Student: The target is a PAAR domain-containing protein from Massilia glaciei: MFEEETRRFLAESEAASAYRPVKKLHAAVTIGSRTRRGGEVVTASTGIEVLVGERRLRVACVGDLVRYPDGSESTITTGAGVAVCYRGRPIAVVGSDLANGDVITESLQASYQITRHGSEPVIAGVL

The starting binder is a nanobody: DVQLQASGGGSVQAGGSLRLSCVASQNLSSSVVRGWYRQVPGSQRERVALIRHYILMYAGSVEGRFTISRDNAKNSIYLQMNNLKPEDSAVYYCRAFRSGSYWGQGTQVTVSS

Where do they meet?

Tutor: Numbering each chain sequentially, the binder's CDR2 residues Tyr54, Leu56 and Tyr58 pair backbone to backbone with target Leu51, Glu49 and Gly47, along a strand and its adjoining loop. Other binder residues reach target Ser13, Phe9 and their neighbors near the N-terminus. All structures and effects here come from a prediction model, and real binding may differ.

Student: What does the first trial, Y58R, do?

Tutor: Binder Tyr58 makes backbone hydrogen bonds to target Gly47 and Tyr86. With arginine, predicted affinity decreases, and the binder cannot be placed reliably. A positive charge may sit poorly near the target's Arg56 and Arg58.

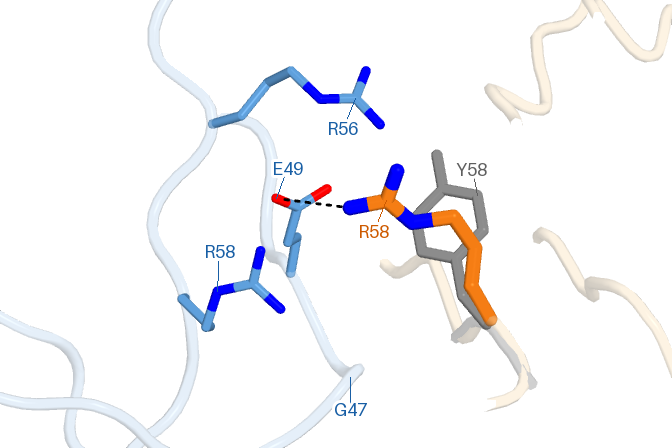
Y58R near target Gly47, Glu49, Arg56 and Arg58, with the old side chain gray, the new one orange and target residues blue. The close-ups each come from a single predicted structure, whose polar contacts are dashed; the text follows the consensus of the predictions, so the two can differ.

Student: And F97I, in CDR3?

Tutor: Binder Phe97 rests against target Thr6 and Leu10. Predicted affinity is about unchanged. Isoleucine finds no lasting contact, while binder Gly60 gains a hydrogen bond to target Tyr86 and binder Arg47 loses one to target Thr6. The ring's packing seems dispensable.

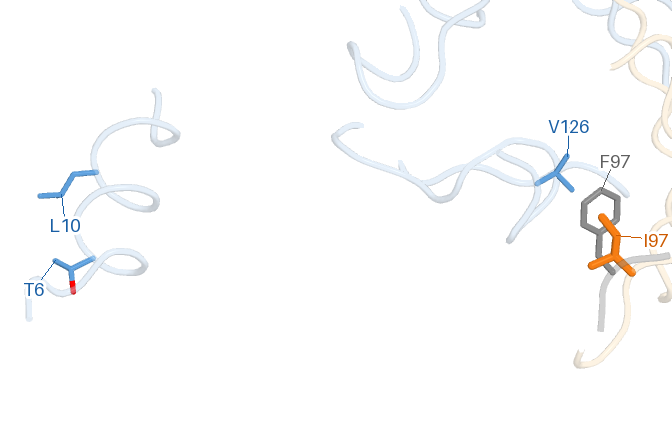
F97I with target Thr6, Leu10 and Val126.

Student: What about L56N?

Tutor: Besides pairing its backbone, binder Leu56 lies against target Glu49 and Leu51. The swap decreases predicted affinity and leaves the pose uncertain. Polar asparagine is probably a poor partner for the target's leucine.

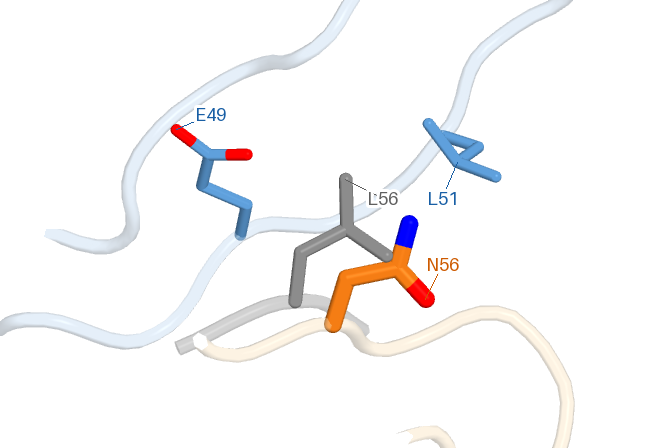
L56N with target Glu49 and Leu51.

Student: How does R98P fare?

Tutor: Binder Arg98, in CDR3, has no consistent target contact. Predicted affinity stays about level. Proline makes none either, and although other binder residues lose contacts with target Glu5, Phe9 and Leu10, these apparently matter little.

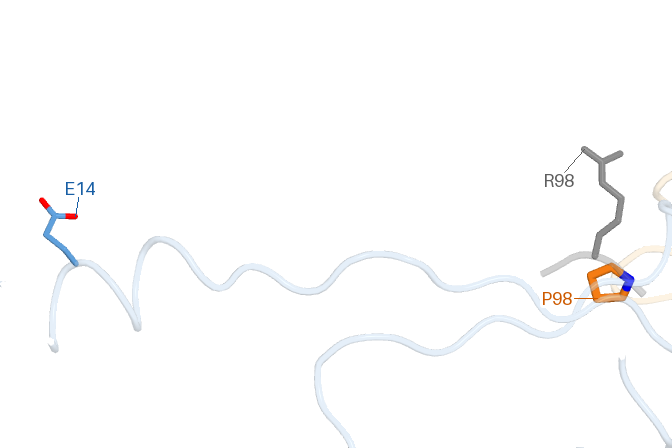
R98P with target Glu14.

Student: And L56R?

Tutor: This again replaces the binder leucine beside target Glu49 and Leu51. Predicted affinity decreases, with no dependable pose. Arginine could in principle pair with the glutamate, but this result and the asparagine one suggest that nonpolar packing matters more.

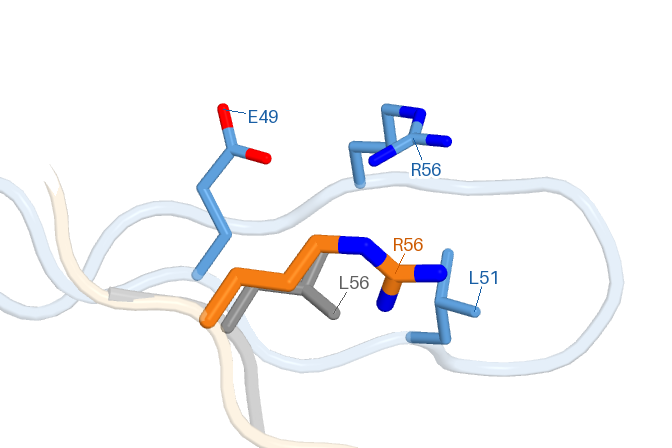
L56R with target Glu49, Leu51 and Arg56.

Student: What happens with Y54G?

Tutor: Binder Tyr54 touches target Leu51 and Ser111. Predicted affinity holds roughly steady. Glycine gives up that packing but keeps the backbone bond to target Leu51, so the ring appears optional here.

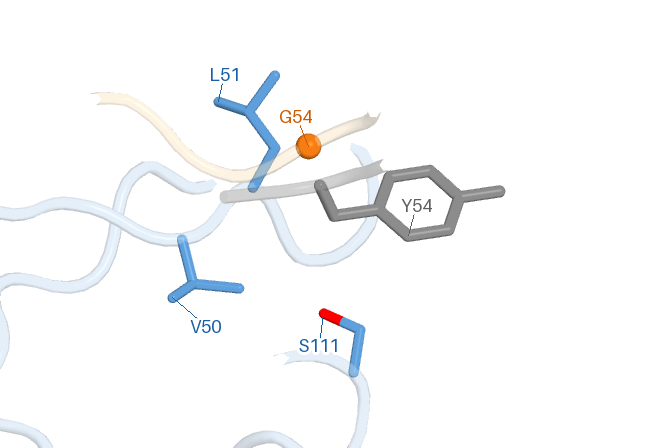
Y54G with target Val50, Leu51 and Ser111.

Student: And L56I?

Tutor: The binder still has leucine here, against target Glu49 and Leu51. Predicted affinity increases, and this becomes the parent sequence, the one carried forward. Isoleucine keeps the backbone bond to Glu49 and the packing against Leu51, though packing on Glu49 goes, as does binder Arg47's bond to target Thr6. The contacts don't explain the gain. Perhaps a beta-branched, nonpolar side chain steadies the strand shape, as asparagine and arginine would not.

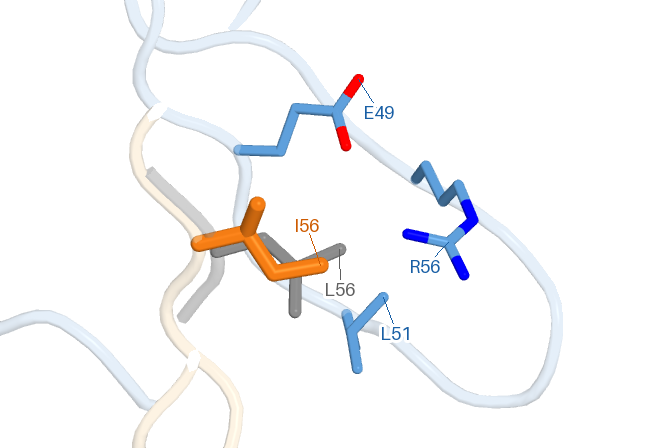
L56I with target Glu49, Leu51 and Arg56.

Student: What about its neighbor, I55W?

Tutor: Binder Ile55 sits against target Phe9 and Tyr112. Predicted affinity decreases sharply, and no reliable pose emerges. Tryptophan is probably too bulky for this spot and disturbs the backbone pairing on either side.

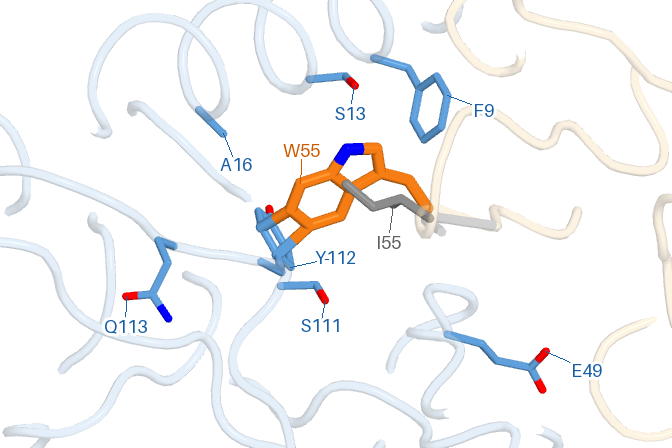
I55W with target Phe9, Ser111, Tyr112 and nearby residues.

Student: What does Y58S do?

Tutor: In the current parent sequence, binder Tyr58 pairs with target Gly47, leans on Gly47 and Glu49, and hydrogen bonds to Glu49. Serine decreases predicted affinity. It keeps the Gly47 pairing and makes a backbone bond to target Tyr86, but loses the packing and the Glu49 bond. Taken with arginine's result, this suggests the tyrosine side chain itself contributes.

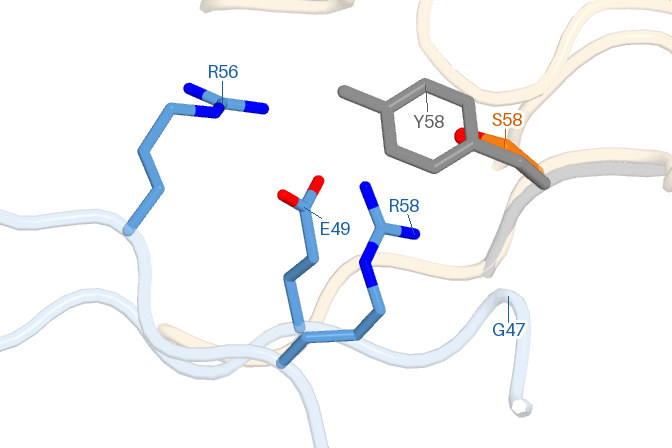
Y58S with target Gly47, Glu49, Arg56 and Arg58.

Student: And the swap R95K?

Tutor: Binder Arg95, in CDR3, only grazes target Phe2. There is little change in predicted affinity. Lysine has no stable contact; binder Arg47 regains its bond to target Thr6, while binder Val33 and Arg52 leave target Phe9. The position looks peripheral.

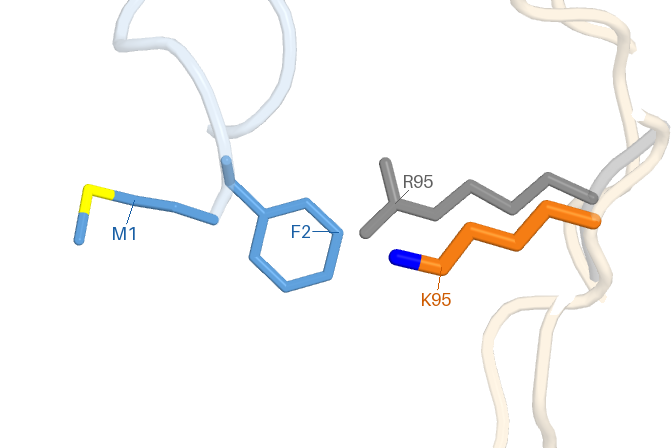
R95K with target Met1 and Phe2.

Student: How about M57W?

Tutor: Binder Met57, in CDR2, contacts target Phe9 and Ile48. With tryptophan, predicted affinity increases, so the swap joins L56I in the parent sequence. The new ring lies against target Tyr86 instead, and its broad aromatic surface plausibly suits that loop better.

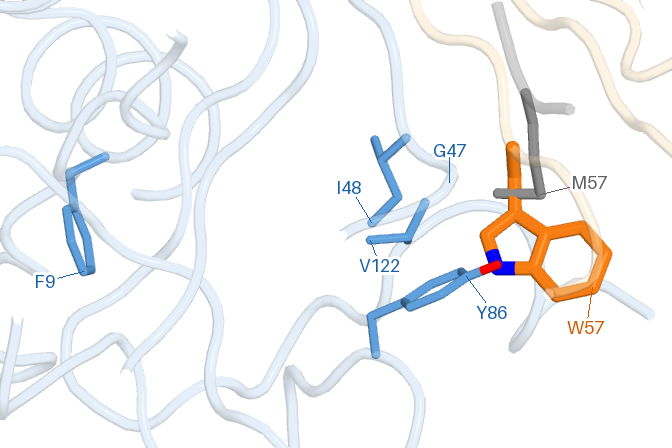
M57W with target Phe9, Gly47, Ile48, Tyr86 and Val122.

Student: And R52K?

Tutor: Binder Arg52, in CDR2, began against target Phe9 and Ser13 but now has no persistent contact. Predicted affinity increases, and the parent sequence takes this swap too. Lysine hydrogen bonds to the backbone of target Val122 and nestles against Val122 and Ile123. Binder Ile55 also reaches target Val122, and binder Arg47 and Leu50 reach target Val126. Lysine's slimmer tip may fit this loop where arginine's wide one does not.

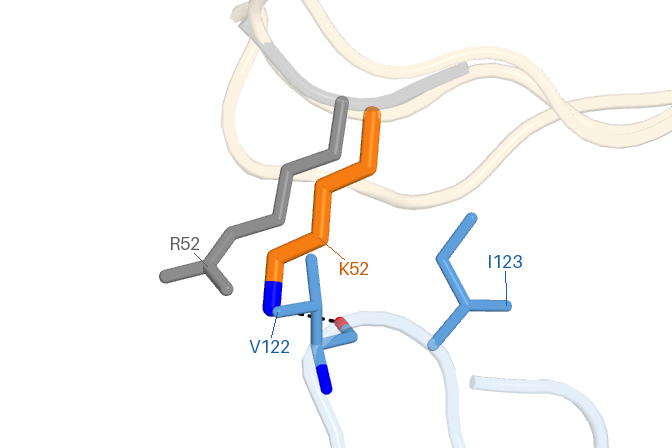
R52K with target Val122 and Ile123.

Student: What happens with Y54Q?

Tutor: Binder Tyr54 still pairs with target Leu51 and touches Leu51 and Ser111. Predicted affinity decreases. Glutamine keeps those contacts, but binder Lys52 loses its bond and packing with target Val122. Since glycine is tolerated in a parent sequence without that lysine, the cost may be indirect, through how Lys52 is positioned.

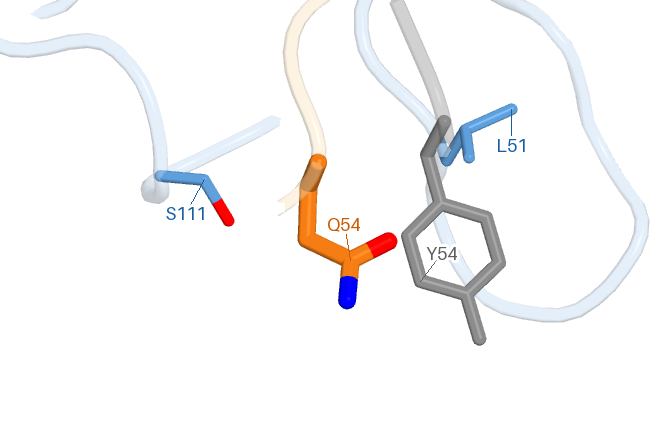
Y54Q with target Leu51 and Ser111.

Student: And H53G?

Tutor: Binder His53 holds no regular contact with the target. This trial decreases predicted affinity. Glycine just brushes target Leu51, binder Lys52 again lets go of target Val122, and binder Val33 and Phe97 replace Arg47 against target Val126. Glycine's flexibility may loosen CDR2 beside the lysine.

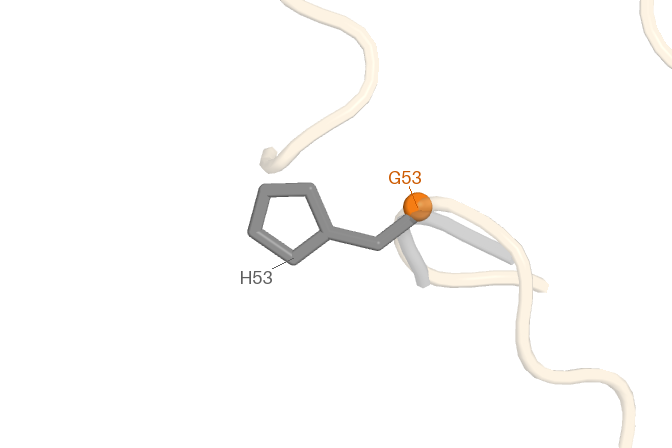
H53G, with no target residue close enough to be drawn.

Student: What about S99N?

Tutor: Binder Ser99, in CDR3, has no firm target partner. Predicted affinity is much the same. Asparagine finds none either, which likely explains why, and the parent sequence stays.

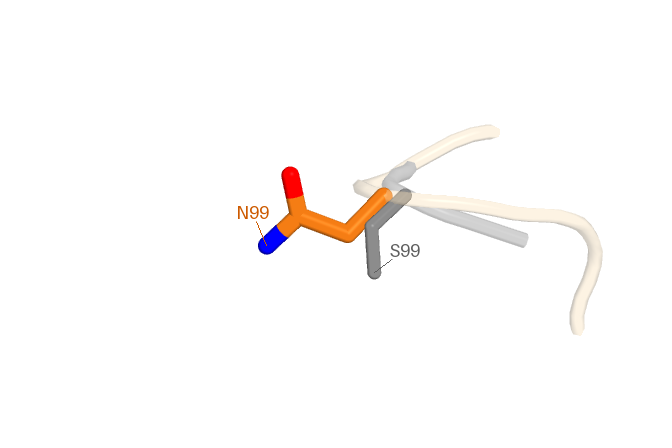
S99N, with no target residue near enough to show.

Student: And K52S?

Tutor: Binder Lys52 bonds to target Val122 and lies along Val122 and Ile123. Predicted affinity decreases steeply, and the binder has no trustworthy placement. Serine is presumably too short to reach that loop.

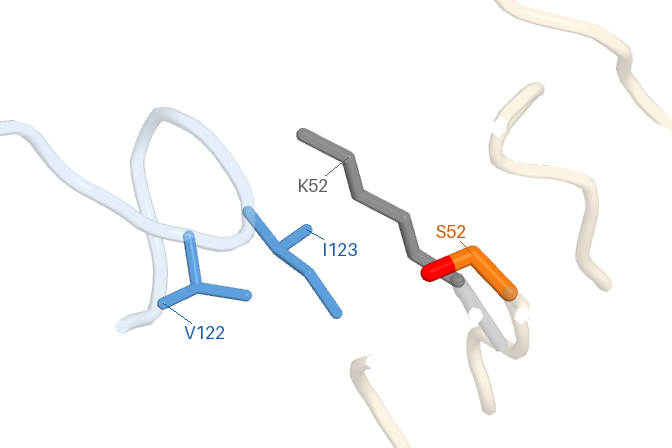
K52S laid onto the parent sequence's pose, with target Val122 and Ile123.

Student: Which design is best overall?

Tutor: The one carrying L56I, M57W and R52K, with a large increase in predicted affinity over the start: DVQLQASGGGSVQAGGSLRLSCVASQNLSSSVVRGWYRQVPGSQRERVALIKHYIIWYAGSVEGRFTISRDNAKNSIYLQMNNLKPEDSAVYYCRAFRSGSYWGQGTQVTVSS

Its interface is confidently predicted, and the contacts with the target's N-terminal stretch are gone.

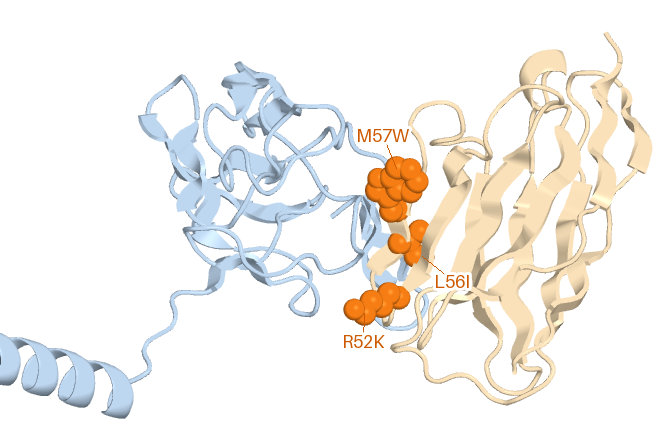
The final complex, target pale blue and binder pale orange, with side chains that differ from the start as orange spheres.

Student: So what does this target want from a binder?

Tutor: The predictions favor a CDR2 whose backbone at positions 54, 56 and 58 pairs with target Leu51, Glu49 and Gly47. On the binder, they favor nonpolar, beta-branched Ile56 against target Leu51, and Tyr58 for packing and hydrogen bonding with target Glu49. Between these, compact Ile55 meets target Tyr112 and Val122, while large, aromatic Trp57 covers target Tyr86, Val126 and Leu127. Binder Lys52 supplies a long, slim hydrogen bond donor for the backbone of target Val122.

They disfavor tryptophan at binder position 55, polar or charged residues at 56, arginine or serine at 58, and serine at 52. Glycine at 53 and glutamine at 54 are also worth avoiding, since both cost Lys52 its modelled hold on target Val122. The CDR3 swaps tried make little difference, so the predictions favor getting CDR2 to fit first.